The target was the topology modulation protein from Staphylococcus.

Target sequence: MYQRIVIVGTPGSGKSTLAERIGERLHIPVTHLDQFAWEDGELMAPHILEQRIVNLVKNEKWICDGTYSETLELRIKNADLLIWLTDSRWKCILRVLYRYVKSKFSPQIGHNPDIISLDFLIYIWNYNKKFEALINECYAPYRSNCQLWIR

Starting minibinder sequence: DSETLRILEDLYNLVLKGFRRFGRYFSARARRAIRAFLRALERLIRKLRASGGDDDDFDDDDVADFYTAALPFLQVANEESLSALISFIKSQ

Predicted structure:
Amino acid sequence: MYQRIVIVGTPGSGKSTLAERIGERLHIPVTHLDQFAWEDGELMAPHILEQRIVNLVKNEKWICDGTYSETLELRIKNADLLIWLTDSRWKCILRVLYRYVKSKFSPQIGHNPDIISLDFLIYIWNYNKKFEALINECYAPYRSNCQLWIR
Amino acid sequence: DSETLRILEDLYNLVLKGFRRFGRYFSARARRAIRAFLRALERLIRKLRASGGDDDDFDDDDVADFYTAALPFLQVANEESLSALISFIKSQ
Repeated sequence: MYQRIVIVGTPGSGKSTLAERIGERLHIPVTHLDQFAWEDGELMAPHILEQRIVNLVKNEKWICDGTYSETLELRIKNADLLIWLTDSRWKCILRVLYRYVKSKFSPQIGHNPDIISLDFLIYIWNYNKKFEALINECYAPYRSNCQLWIR
Repeated sequence: DSETLRILEDLYNLVLKGFRRFGRYFSARARRAIRAFLRALERLIRKLRASGGDDDDFDDDDVADFYTAALPFLQVANEESLSALISFIKSQ
């Protein structure tokens, strides 16, 4: 039934894991915006990222997780499902910290070491307060064609 | 929420295990920061156990206390020398 899915939510809420599970079960390609914005160790220019997202949403089937507010309405406009993960702020912070600490015990796994600032933890803490109005405003015009699931 | 308690306990145990295994190689400043972080986690664990796992019982003071301990911990954990030391020890 659902073929074009937007997933938003706090870092640490499990949105990337959910996106991969849905994509695997439904055979729908998954794009993780946090990874999609970085290629070959460089941050993609904003206008190039936006062009890629415009092209992405023209496809018949896609899953896209990430907030990236500049394109959120465009993605929702072309989606049939919006999933908004609102998990506990404490669970999100603790999951992010757990992964960070675990990475310190895994030398040379081929990942750049993640650096976690206090500002990033504060961003996680305030995510819903910061984006609640935006997500609702982007969604409201499209509720007849796009279902909303709050998880 | 029992999941919050589980994640918190897992984090505590992971940090504690790392500290017990590698702590003698850390600077005094790093050891102090890690111990303070462990104490902050332990306080949250005790509060959640008393409340039946409901993290809605955490107040602004709990958040401030956690962040006060987290900053020095992140500073020492982000240091390249600590990561390099752990990697060196694990390669032995």

All structures and binding outcomes below are computed predictions, with no experimental measurements behind them.

In the first trial, with the binder carrying Phe58 to Val and Phe66 to Met, the modelled complex appeared far less stable than with the starting design, which remained the current lead. Both phenylalanines had rested against target Trp90, and binder Phe66 also met target Ile93 and Leu97. The variant could not be placed reliably, so lost aromatic packing was only a possible explanation.

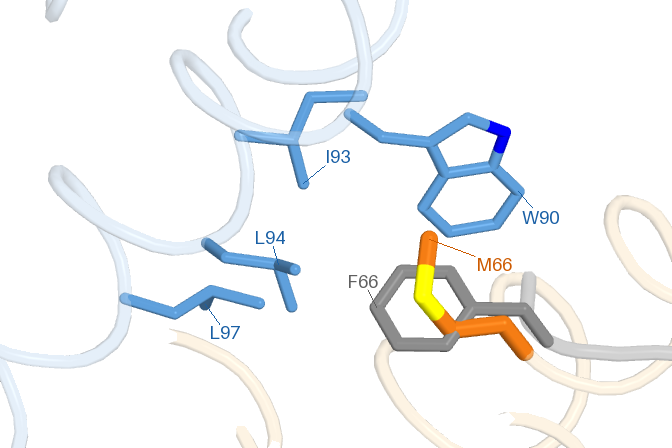
Phe66 to Met, laid onto the earlier pose near target Trp90, Ile93, Leu94 and Leu97, with the old side chain gray, the new one orange and target residues blue. The close-ups each come from a single predicted structure, whose polar contacts are dashed; the text goes by what most predictions agree on, which may be fewer bonds.

The Ile7 to Gln and Tyr67 to Ile mutations were predicted to hurt binding. Binder Gln7 kept target Lys91 and Leu94 but lost Arg95. Binder Tyr67 had covered target Leu118, Leu121 and Ile122 and hydrogen-bonded to the Leu121 backbone, whereas isoleucine reached only Leu121. Either mutation could have weakened the nonpolar packing.

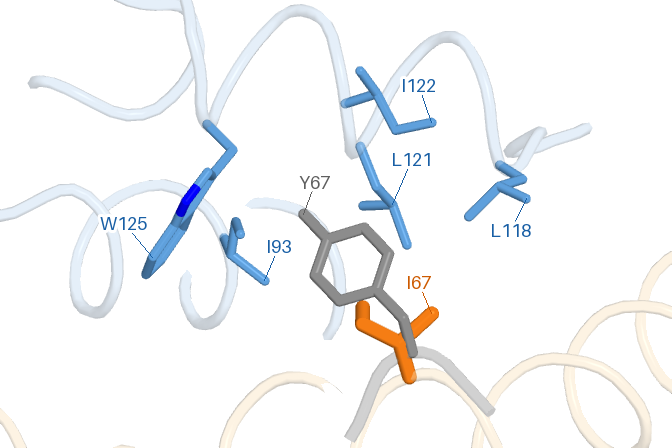
Tyr67 to Ile, with target Ile93, Leu118, Leu121, Ile122 and Trp125.

For Glu3 to Tyr with Ile86 to Leu, the computed effect on binding was strongly unfavorable. Binder Glu3 had formed salt bridges with target Lys91 and Arg95; tyrosine lay against both but offered no opposing charge. Binder Leu86 gave up the isoleucine's contact with target Phe105 and only grazed target Lys104. The trial did not separate these losses.

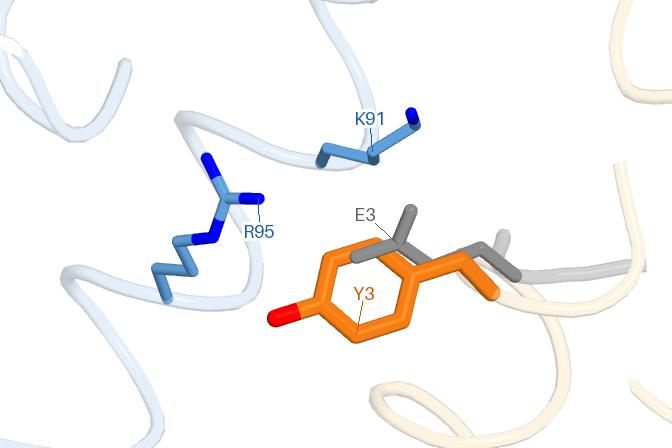
Glu3 to Tyr, beside target Lys91 and Arg95.

Carrying Ile7 to Leu and Phe58 to Leu, the modelled complex appeared more stable, and this variant became the current lead. Leu7, in the binder's first helix, still met target Lys91, Leu94 and Arg95, and Leu58, in its third, still met target Trp90. The contacts did not explain the gain, but position 58 evidently did not require an aromatic ring.

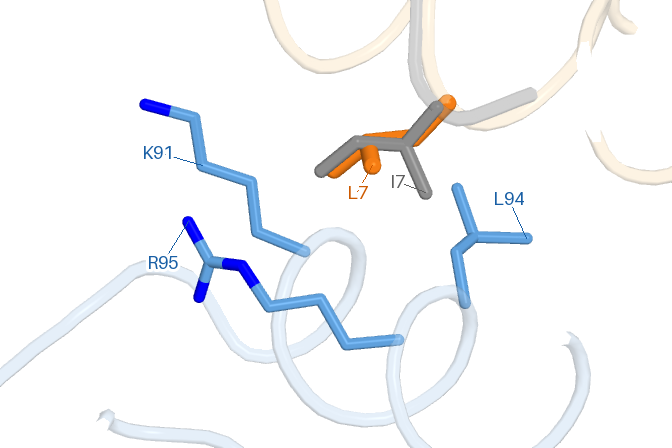
Ile7 to Leu, with target Lys91, Leu94 and Arg95.

On that background, Leu7 to Glu and Leu11 to Ile were predicted to hurt binding severely. The two leucines had lain along one target helix, touching Leu94 and Leu97 respectively, and no dependable binding arrangement emerged without them. A carboxylate beside target Leu94 may have been costly despite the basic residues nearby, although the branched isoleucine could also have contributed.

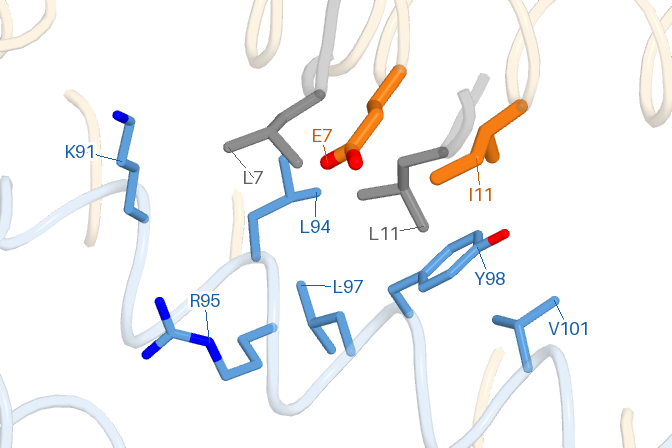
Leu11 to Ile and Leu7 to Glu, with target Lys91, Leu94, Arg95, Leu97, Tyr98 and Val101.

For Asp10 to Asn with Leu11 to Met, the predicted effect was negligible, and neither mutation was kept. Binder Asn10 preserved the contact with target Tyr98, while the longer methionine reached beyond target Leu97 to Tyr98 and Val101. Salt bridges from binder Asp1 and Glu3 to target Lys91 disappeared, possibly offsetting the added packing.

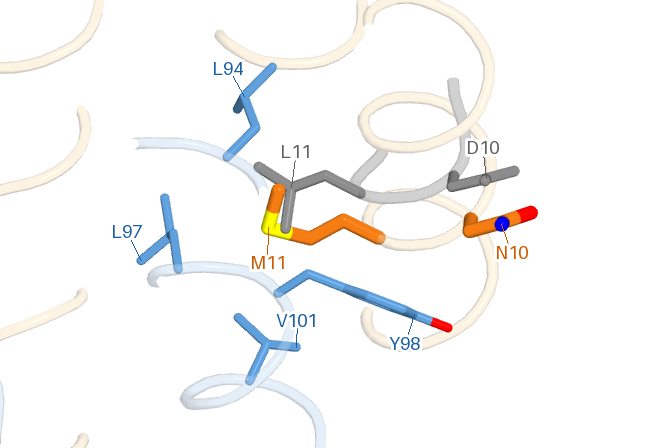
Leu11 to Met and Asp10 to Asn, near target Leu94, Leu97, Tyr98 and Val101.

With Phe66 to Val and Leu74 to Phe, both in the binder's fourth helix, the computed complex appeared less stable than that of the current lead. Valine lost target Trp90 and Ile93 and scarcely reached Leu97. Binder Phe74 retained target Tyr100 and Ile116 while exchanging Leu121 for Leu97. The smaller side chain at position 66 may have left a hydrophobic gap that the new ring could not fill.

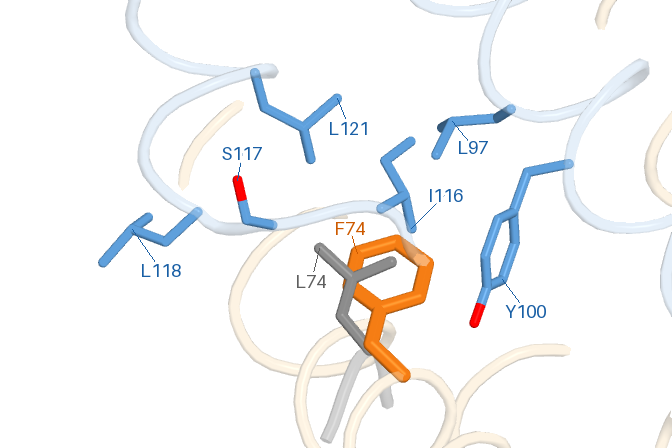
Leu74 to Phe, among target Leu97, Tyr100, Ile116 and Leu121.

The Leu7 to Ala and Asp10 to Gln mutations were expected to weaken binding greatly. Binder Gln10 still met target Tyr98, but alanine held only target Leu94, losing Lys91 and Arg95. Binder Glu3 also stopped packing against that lysine. This suggested that position 7 needed enough bulk to cover the aliphatic stems of the basic residues, though a cost from glutamine was not excluded.

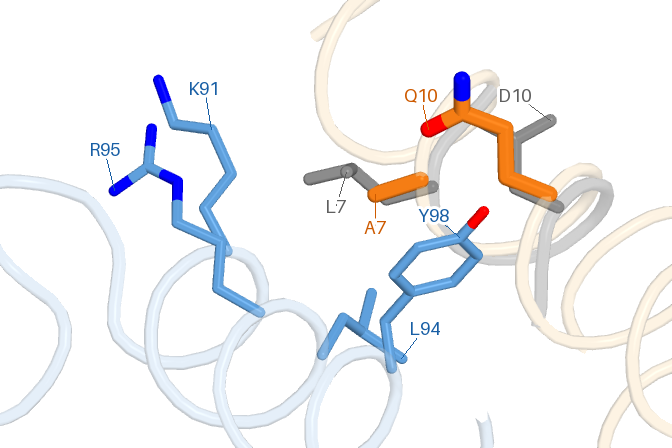
Leu7 to Ala and Asp10 to Gln, with target Lys91, Leu94, Arg95 and Tyr98.

For Asp10 to Val with Leu11 to Tyr, the modelled effect on binding was highly unfavorable. Binder position 10 lost its hold on target Tyr98, and position 11 moved from target Leu97 to Leu94. The whole binder shifted, gaining polar contacts with target Arg89 but losing the salt bridge to target Arg95. The rigid tyrosine ring may have been too large for the original site.

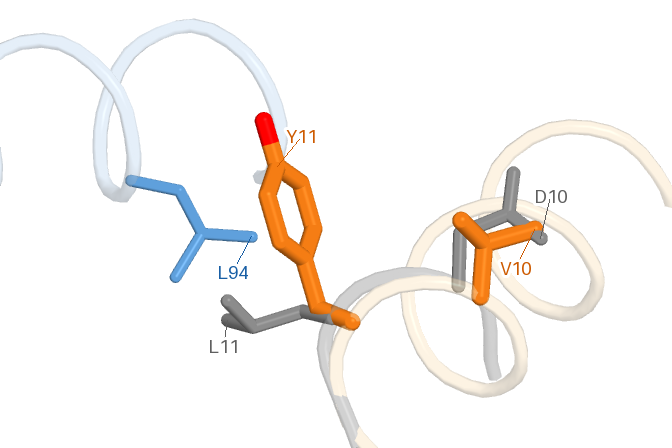
Leu11 to Tyr and Asp10 to Val near target Leu94, with the old binder laid onto the new pose.

Carrying Leu11 to Ser and Lys90 to Pro, the predicted complex appeared about as stable as that of the current lead, which was retained. Serine only brushed target Leu97, Tyr98 and Val101, and proline removed the lysine's hydrogen bond to the backbone of target Phe105. Neither original side chain seemed essential, perhaps because binder Phe37 and Leu7 now reached target Leu97 and Tyr98, respectively.

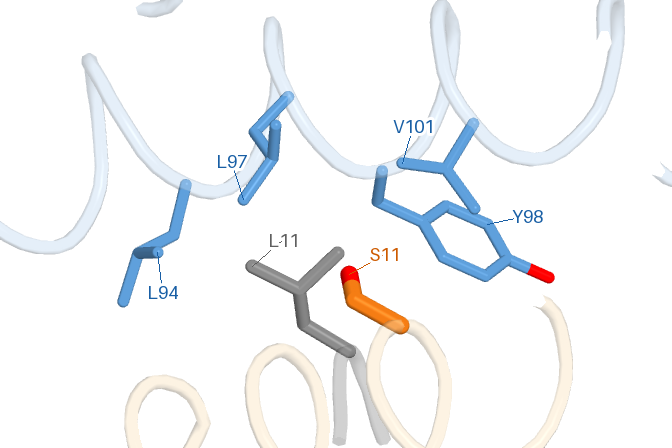
Leu11 to Ser, with target Leu94, Leu97, Tyr98 and Val101.

The Val63 to Pro and Tyr67 to Phe mutations were predicted to help binding and joined Leu7 and Leu58 in the current lead. Proline, in the binder's fourth helix, kept the valine's contacts with target Trp90 and Trp125. Phenylalanine gave up the hydrogen bond to the target backbone but retained target Leu118, Leu121 and Ile122 and added Ile93. A ring without a hydroxyl plausibly suited this nonpolar patch, although the gain could not be assigned to either mutation alone.

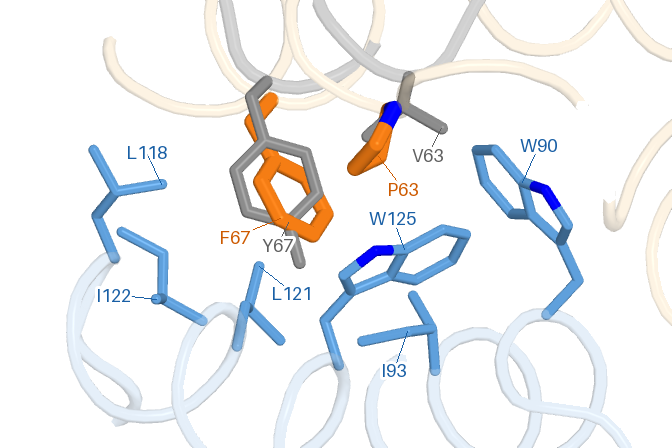
Tyr67 to Phe and Val63 to Pro, with target Trp90, Ile93, Leu118, Leu121, Ile122 and Trp125.

For Glu3 to Asp with Phe22 to Tyr, the computed effect on binding was essentially null, and the current lead stood. Binder Tyr22 met target Phe105 as phenylalanine had. The shorter aspartate lost the salt bridges to target Lys91 and Arg95, which suggested that their loss alone had not explained the earlier result with binder Tyr3.

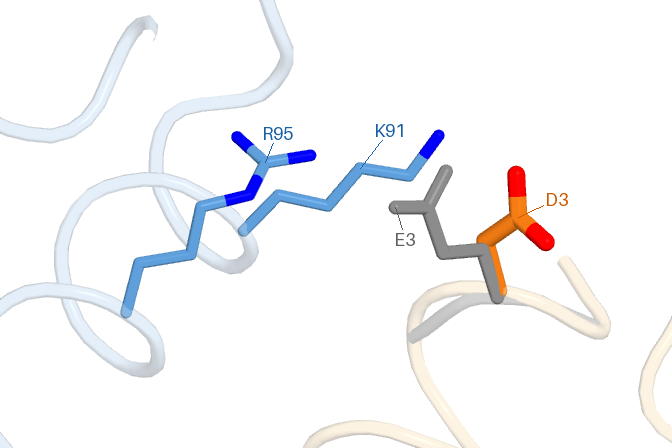
Glu3 to Asp, beside target Lys91 and Arg95.

With Asp55 to Asn and Phe73 to Met, the modelled complex appeared about as stable as before, and neither mutation was adopted. Binder position 55 had no persistent target contact in either the current lead or the variant. Methionine touched target Val101 more lightly than phenylalanine had, so close packing from binder position 73 seemed dispensable.

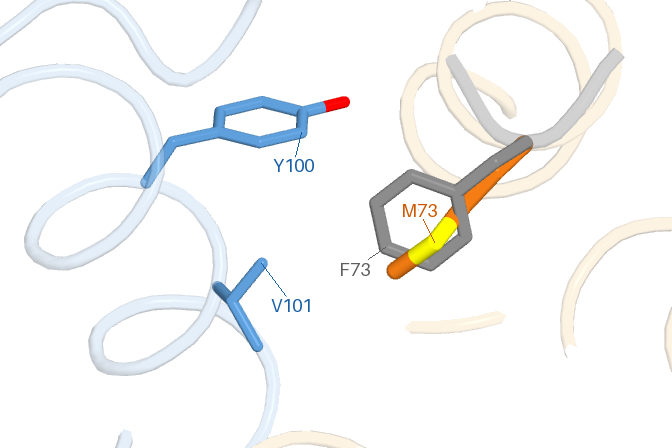
Phe73 to Met, near target Tyr100 and Val101.

The Leu74 to Lys and Ala77 to Tyr mutations were predicted to impair binding sharply. Both original residues had rested on target Tyr100; lysine now made only glancing contact with it, and tyrosine only skimmed target Ile116. The binder shifted, and its Asn78 lost hydrogen bonds to target Tyr100 and packing against Ile115. Added charge, added bulk or both may have disrupted a closely fitted region.

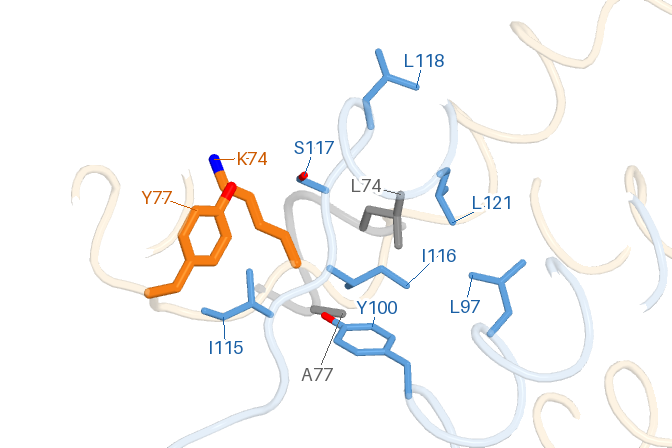
Leu74 to Lys and Ala77 to Tyr, with target Leu97, Tyr100, Ile115 and Ile116.

For Phe66 to Leu with Leu74 to Lys, the predicted effect was also strongly unfavorable. Binder Leu66 kept target Leu97 but lost Trp90. The lysine packed against and hydrogen-bonded with target Tyr100 and Ile116, yet the binder shifted and its Ala77 lost target Tyr100 and Lys104. New hydrogen bonds apparently did not compensate for the disturbed fit or the missing ring.

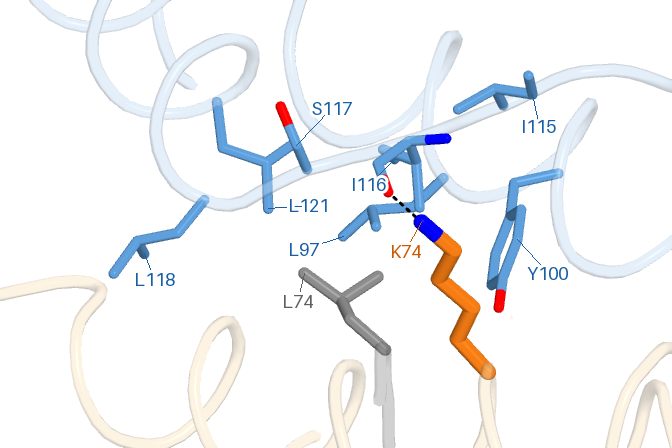
Leu74 to Lys, among target Leu97, Tyr100, Ile115 and Ile116.

Carrying Leu11 to Val and Phe73 to Tyr, the computed complex appeared about as stable as that of the current lead, which stayed in place. Valine kept target Tyr98 but no longer reached Leu97 or Val101, while binder Tyr73 held target Val101 and added Tyr100. The changes may have balanced, or both positions may simply have been tolerant.

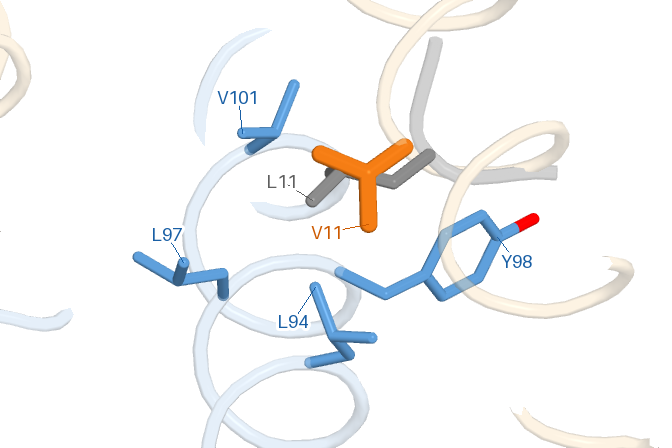
Leu11 to Val, with target Leu94, Leu97, Tyr98 and Val101.

The best design overall carried Ile7 to Leu, Phe58 to Leu, Val63 to Pro and Tyr67 to Phe. It was predicted to bind better than the starting design, with a confidently modelled interface.

Final sequence: DSETLRLLEDLYNLVLKGFRRFGRYFSARARRAIRAFLRALERLIRKLRASGGDDDDLDDDDPADFFTAALPFLQVANEESLSALISFIKSQ

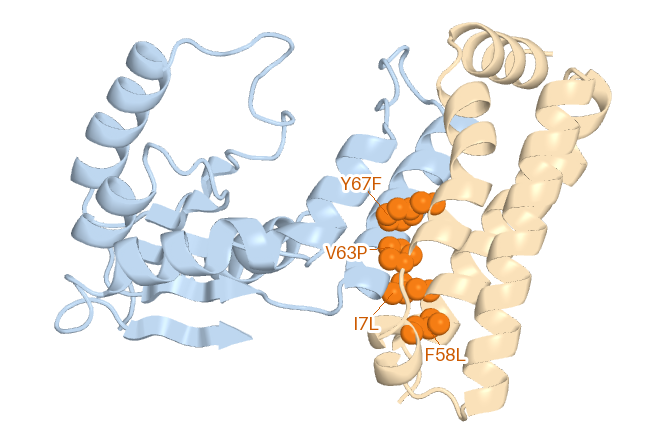
The final complex, with the target pale blue, the binder pale orange and side chains that differ from the start as orange spheres.

Overall, the predictions favored nonpolar side chains fitted to the target's hydrophobic helical surface. Binder Leu7 covered target Leu94 and the neighboring Lys91 and Arg95. Binder Leu58, Pro63 and Phe66 gathered around target Trp90, while binder Phe67 spanned target Ile93, Leu118, Leu121 and Ile122. At target Tyr100, the favored binder arrangement was a nonpolar Leu74, a small Ala77 and a hydrogen-bonding Asn78. There was more freedom at binder position 11, which accepted Met, Ser or Val, and at position 73, which accepted Met or Tyr.

The predictions disfavored binders with a small or polar residue at position 7, no aromatic ring at 66 or 67, or lysine at 74. They also disfavored tyrosine at binder positions 3, 11 and 77, the first of these tested alongside the loss of Ile86 packing against target Phe105. Because every mutation was made with a partner, these preferences remained inferences from pairs.